# A nanobody interface with a YgiT-type zinc finger protein

The target is a YgiT-type zinc finger domain-containing protein from Cyanophyceae.

Target sequence: MKNQKCPTCQGELETKQIEKMLKGGNNTAVIHVEAEVCSKCGEKLYKPDVVSQFTQIRAKLRNQQTEDFQVIGQSFRISV

Starting nanobody, numbered sequentially along the chain: QVQLQESGGGLVQPGGSLRLSCSASGSTSSIVILGWYRQALGKQRELVANIKSSGYTYYIDSVKGRFTISRDNAKNMVYLQMNSLKPEDTAVYFCNAVARLAPGSSEYAIYWGQGTQVTVSS

The predicted pose of the binder on its target:
Amino acid sequence: MKNQKCPTCQGELETKQIEKMLKGGNNTAVIHVEAEVCSKCGEKLYKPDVVSQFTQIRAKLRNQQTEDFQVIGQSFRISV
Amino acid sequence: QVQLQESGGGLVQPGGSLRLSCSASGSTSSIVILGWYRQALGKQRELVANIKSSGYTYYIDSVKGRFTISRDNAKNMVYLQMNSLKPEDTAVYFCNAVARLAPGSSEYAIYWGQGTQVTVSS
């Protein structure tokens, strides 16, 4: 949104691709998404379709519906 | 998620008044800013006014003294009272909401209404 100012500080927004980590159940996914990022305060703004995508991905993670996702590594629990 | 619905647009003569309303529904407790933008034909969408949950209001210079933004938290409504309307105020007016993704987060979602036409003809 080219003419949107940062709602918090009125700074300029820059359109960027950012890396977003999403969790659901015991699963974690990483996705690259478009966001407006404030050049002054660093806050991130998302369009509603991106937020809906986050919700859908979290639900897939919770339900172990990850056959379309590429495995990129492992996470471990460490007993203390 | 937040849904926004505008109303109150129409045709008015120069010098006239209109009051725009926007109803917010859904996860409204996460909303930190409500506002109005407008887009005239062939132009980019521009901020008109907004109001923070703190009560702080902001107006662009071209509408100061003529437009008043207000909100009714009990009804989840935001209003734009537009007085002394000019032909250059002709545009589609969009309600806008900024909602925090989680408490304390530096991440937000931006929601838009479908828009309501305001035409000031002379």

All structures and changes in binding described here are computational predictions, not laboratory measurements.

## The CDR3 loop

Step 1 is E107->L in CDR3, and predicted binding is far weaker than for the starting design. The glutamate forms a salt bridge with target K20, and it both hydrogen-bonds to and lies against target Y46. Leucine can make neither polar interaction, and the binder has no reliable placement on the target.

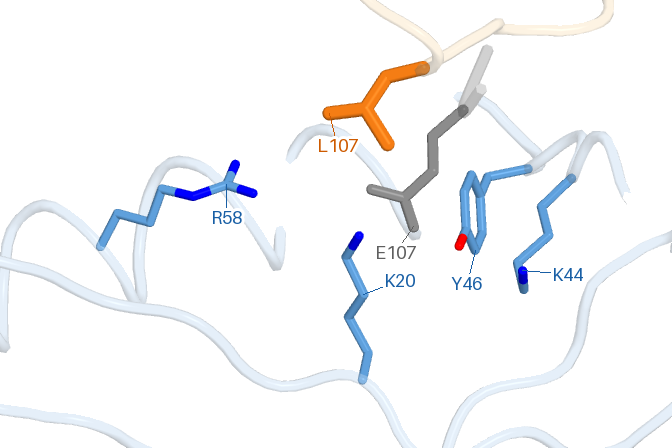
E107->L with target K20, K44, Y46 and R58, showing the old side chain in gray, the new one in orange and target residues in blue. Only one of the repeated predictions is pictured each time, with dashes for its possible hydrogen bonds; the description keeps to bonds found in a majority of the models.

Step 2, E107->M, also makes predicted binding much weaker. Methionine is long and flexible but uncharged, and the modelled complex is again uncertain. Reach alone apparently cannot replace the carboxylate.

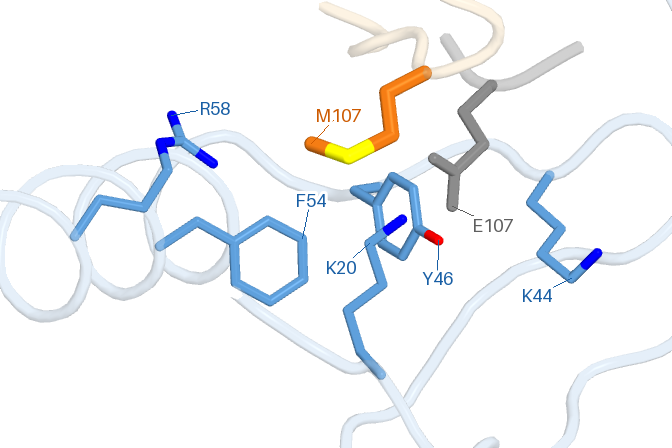
E107->M with target K20, K44, Y46, F54 and R58.

In step 3, L101->G in CDR3 gives weaker predicted binding. Leucine rests against target Y46 and V51, whereas glycine only grazes V51. Binder Y37, L47 and N96 gain contacts with target Q4 and K5, but binder S106, E107 and Y108 lose hydrogen bonds to target K44, Y46 and E43, respectively. The leucine may both cover a hydrophobic patch and steady the loop.

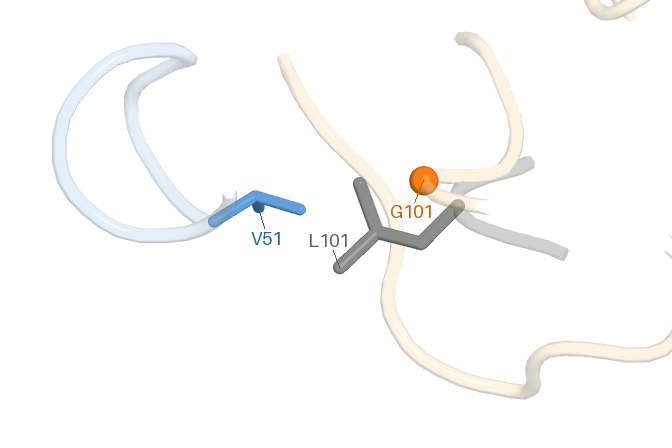
L101->G near target V51, with the old binder laid onto the new pose.

Step 4 tries E107->T, and predicted binding is far weaker. No dependable binding geometry emerges. Threonine can hydrogen-bond, but it is neutral and probably too short to bridge target K20 and Y46. The starting design remains the current lead.

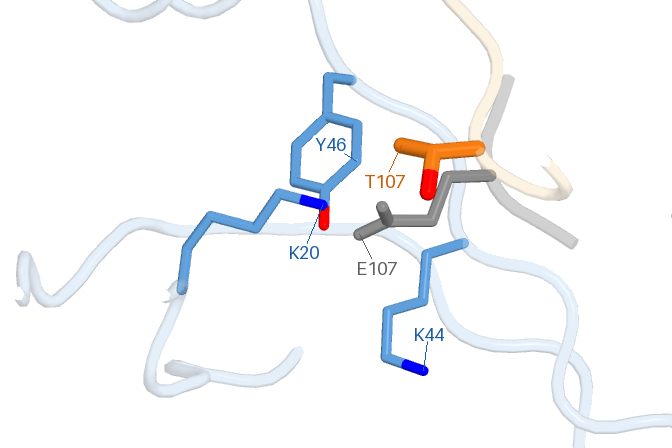
E107->T with target K20, K44 and Y46.

## Across the three CDRs

Step 5, S30->G/A99->S in CDR1 and CDR3, leaves predicted binding about the same. Neither position touches the target consistently, before or after. Framework Q44 gains a contact with target K2 without evident benefit, and the pair is not kept.

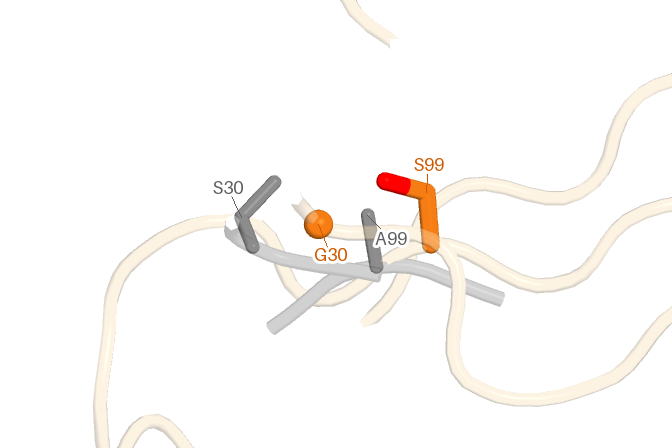
S30->G/A99->S, with no target residue close enough to draw.

With E107->A in step 6, predicted binding is much weaker. Alanine lacks the group that engages target K20 and Y46, and the complex is too uncertain to interpret. Small, polar and hydrophobic replacements all fare similarly, which suggests that the negative charge matters.

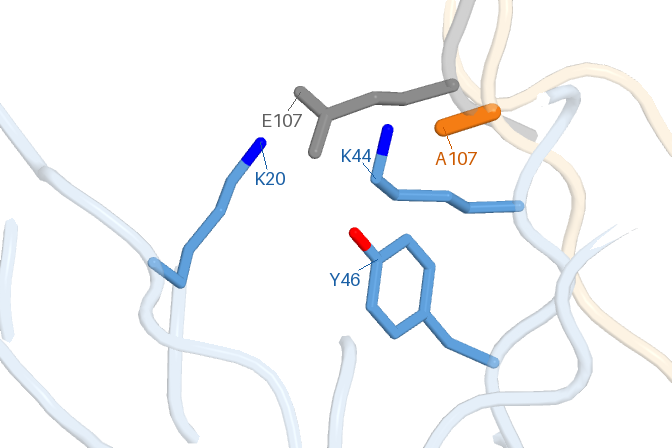
E107->A with target K20, K44 and Y46.

Step 7 makes K52->R in CDR2, with essentially unchanged predicted binding. Lysine only brushes target P7 and T8, while arginine hydrogen-bonds to the P7 backbone. The added bond brings no clear gain, so lysine stays.

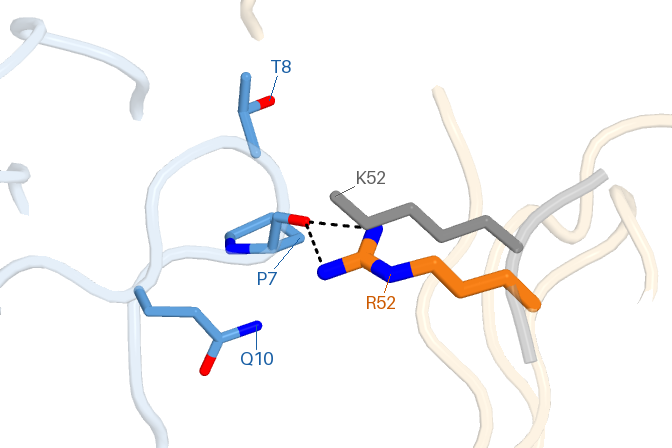
K52->R with target P7, T8 and Q10.

Step 8 is S106->P in CDR3, and predicted binding holds level. Proline preserves the main-chain hydrogen bond with target K44 but gives up serine's contact with target E43. Framework R45 also loses its backbone bond to target N3. These losses seem tolerable, but the substitution is not carried forward.

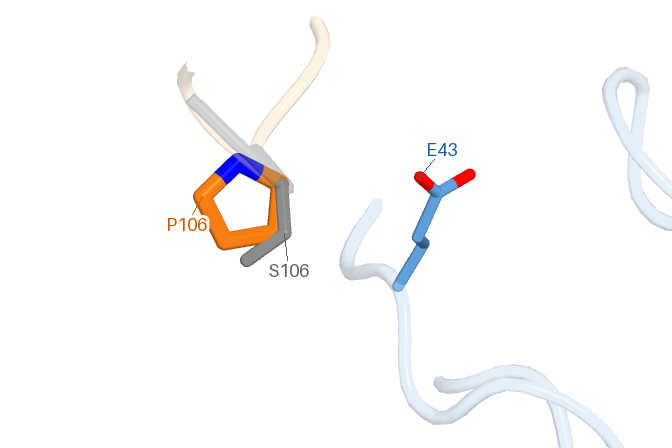
S106->P beside target E43.

In step 9, N96->L at the base of CDR3 makes little difference to predicted binding. Both side chains only skim target Q4, so there is probably little to gain or lose. The current lead is still the starting design.

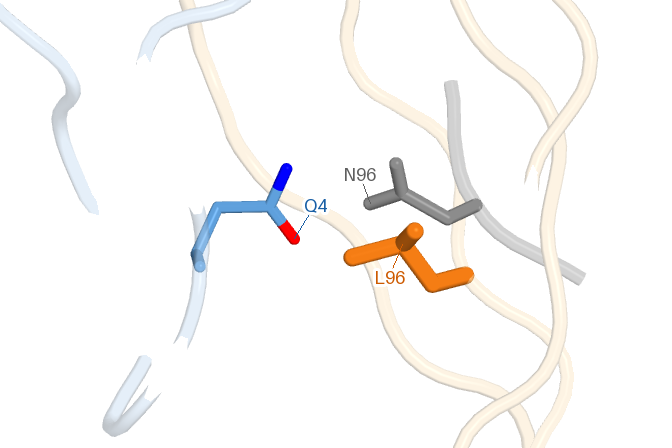
N96->L beside target Q4.

## The CDR3 strand and its surroundings

Step 10 combines Y108->W/A109->E in CDR3, and predicted binding is stronger. This stretch pairs with a target strand through main-chain hydrogen bonds from position 108 to target K44 and Y46. Tryptophan retains those bonds, the hydrogen bond to target E43 and the contact with L45, and its larger ring also lies against target P7.

At 109, alanine scarcely reaches target Y46 and V51, while glutamate settles against P48 and V51 in a target helix. Binder N96 also gains a hydrogen bond to target Q4. Fuller packing may explain the result, though this step cannot divide the credit. Both substitutions enter the current lead.

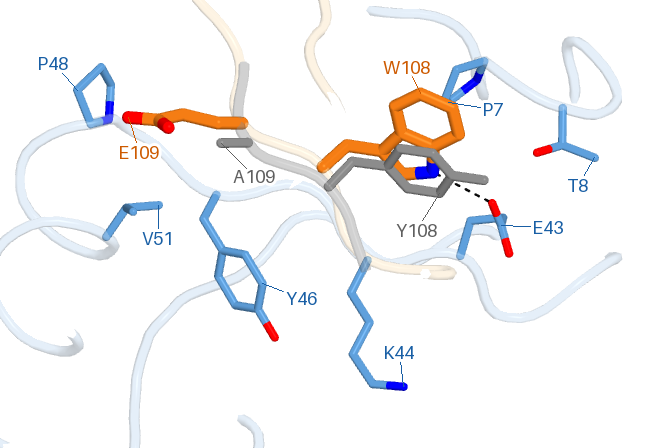
Y108->W/A109->E with target P7, T8, E43, K44, Y46, P48 and V51.

Step 11, Y58->R/S106->R in CDR2 and CDR3, yields predicted binding comparable to the current lead's. Binder position 58 stays at the fringe of target Q10. R106 keeps the main-chain bond with target K44 and adds packing and a salt bridge with target E43, plus a hydrogen bond to the backbone of target C41. The contacts do not explain the lack of gain, and neither substitution is kept.

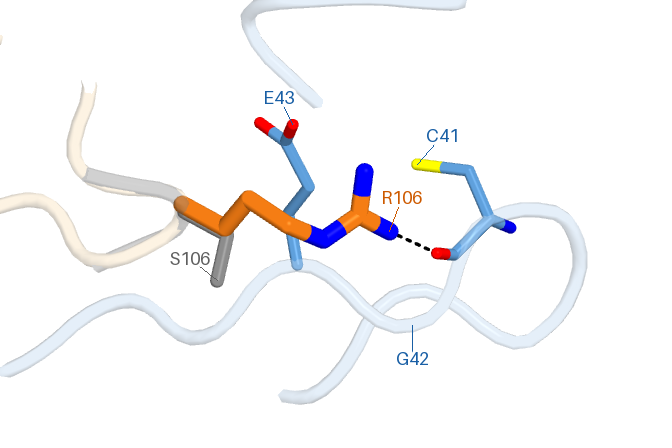
S106->R with target C41, G42 and E43.

In step 12, I33->V in CDR1 gives stronger predicted binding. Both residues sit against target P7. Elsewhere, binder N50 gains a hydrogen bond to target Q10, and binder Q1 loses one to target S52. The smaller side chain may let this target loop settle differently, although the contacts leave the cause open. V33 joins the current lead.

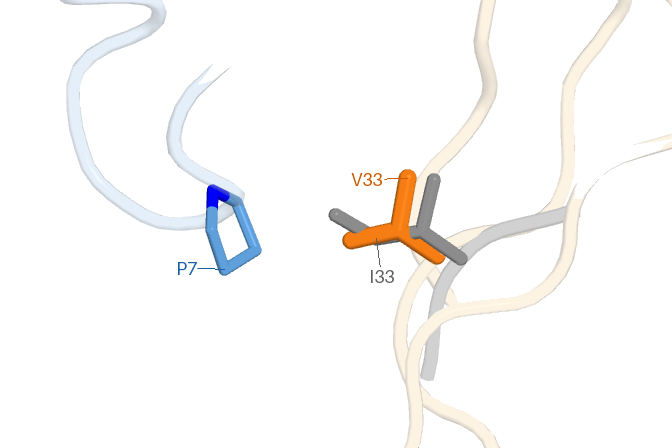
I33->V beside target P7.

Step 13 pairs W108->Y/I110->Q in CDR3, and predicted binding is far weaker. Tyrosine keeps the contacts that tryptophan makes. Glutamine keeps the main-chain bond with target Y46, but trades isoleucine's packing against target M1, Q4 and L45 for a hydrogen bond to Q4. Binder Y37, N50 and N96 also lose hydrogen bonds. Lost hydrophobic contact is a plausible cause, but this step isolates neither substitution, and both are dropped.

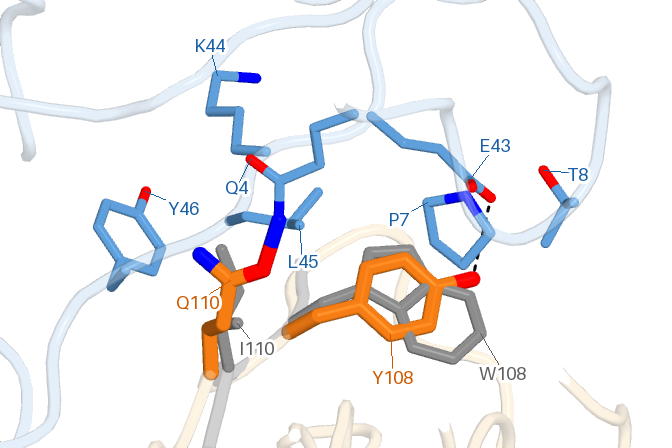
W108->Y/I110->Q with target Q4, P7, T8, E43, K44, L45 and Y46.

Step 14, N50->D in CDR2, leaves predicted binding about where it is. Aspartate resembles asparagine in shape and maintains the hydrogen bond to target Q10, so the added charge seems unimportant. N50 stays.

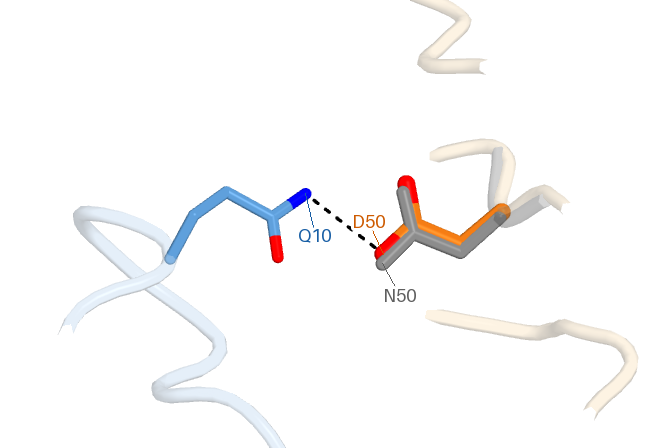
N50->D beside target Q10.

## CDR3 at the target's helix and N-terminus

With E109->Y in step 15, predicted binding is much weaker. Glutamate contacts both target P48 and V51, but tyrosine retains only V51. Binder L101 loses its own contact with V51, while binder I110 gains one with target Y46. The bulky ring may crowd L101 away from the helix, and E109 is retained.

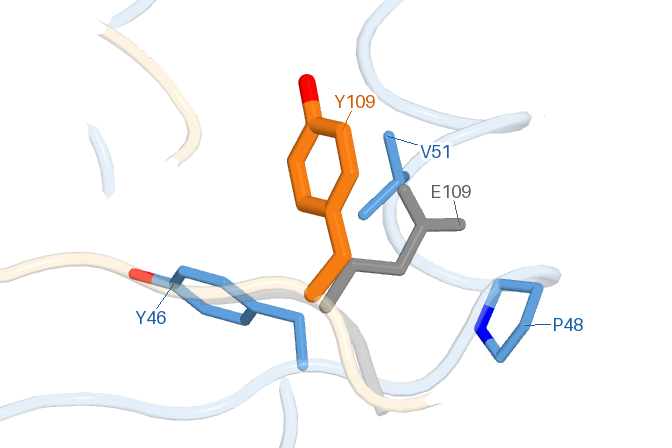
E109->Y with target Y46, P48 and V51.

Step 16 makes I110->Q alone, and predicted binding is weaker. Packing against target M1, Q4 and L45 again gives way to a hydrogen bond with Q4, while binder Y37, R45 and N96 lose hydrogen bonds to the target's N-terminal loop. A polar amide seems poorly suited beside methionine and leucine, and it is not kept. The decline is smaller than in step 13, which suggests that tryptophan at 108 contributes, at least alongside Q110.

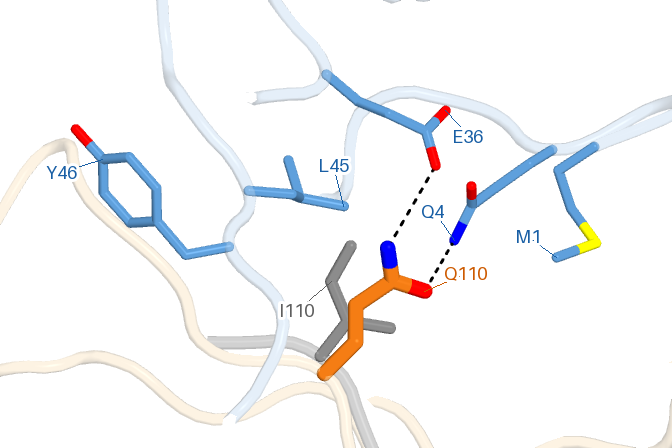
I110->Q with target M1, Q4, E36, L45 and Y46.

Step 17, I110->V, makes predicted binding stronger. Valine preserves the packing against target M1, Q4 and L45 and the main-chain bond with Y46, and framework W112 now meets target K2. A slightly smaller side chain that is still hydrophobic may allow a closer fit. V110 is carried forward.

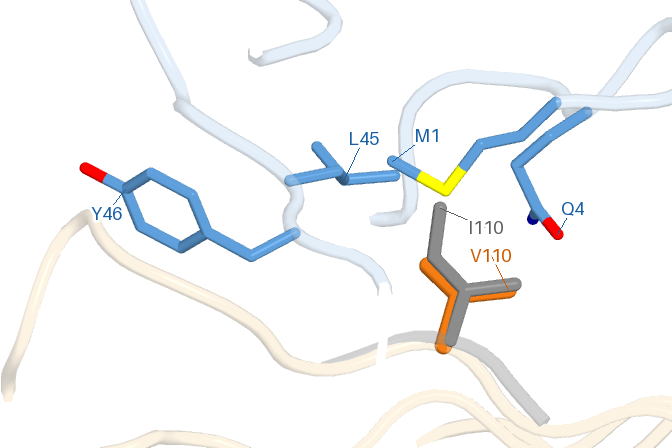
I110->V with target M1, Q4, L45 and Y46.

## The interface as a whole

The best design overall carries I33->V/Y108->W/A109->E/I110->V. Its interface is modelled with confidence, and its predicted binding is far stronger than the starting design's.

Final sequence: QVQLQESGGGLVQPGGSLRLSCSASGSTSSIVVLGWYRQALGKQRELVANIKSSGYTYYIDSVKGRFTISRDNAKNMVYLQMNSLKPEDTAVYFCNAVARLAPGSSEWEVYWGQGTQVTVSS

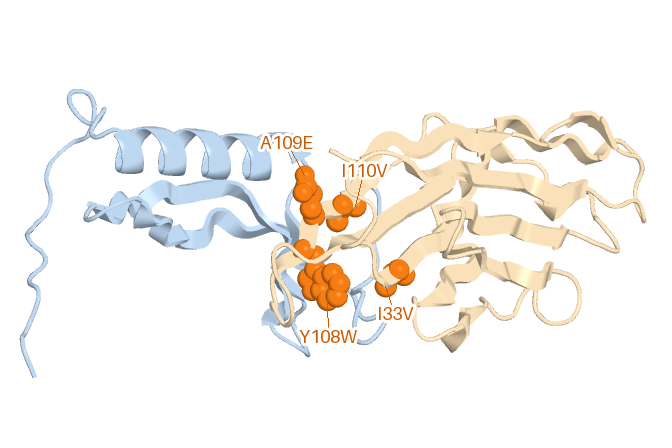
The whole final complex, with the target in pale blue, the binder in pale orange and side chains that differ from the start as orange spheres.

The predictions favor a CDR3 whose backbone at 106, 108 and 110 pairs with the target strand at K44 and Y46. Along it, they favor glutamate at 107 for target K20 and Y46, a large aromatic at 108 against target P7 and L45, and a compact hydrophobic residue at 110 beside target M1 and L45. Leucine at 101 and glutamate at 109 cover the target helix around V51, although the benefit of E109 over alanine is never isolated. Outside CDR3, valine is preferred to isoleucine at 33 against target P7, and framework Y37, R45, L47 and W112 line the target's N-terminal loop.

The changes tried at binder positions 30, 50, 52, 58, 96, 99 and 106 offer no clear predicted gain, even when they add hydrogen bonds or a salt bridge. The predictions argue against a neutral residue at 107, glycine at 101, a bulky ring such as tyrosine at 109 and a polar side chain such as glutamine at 110.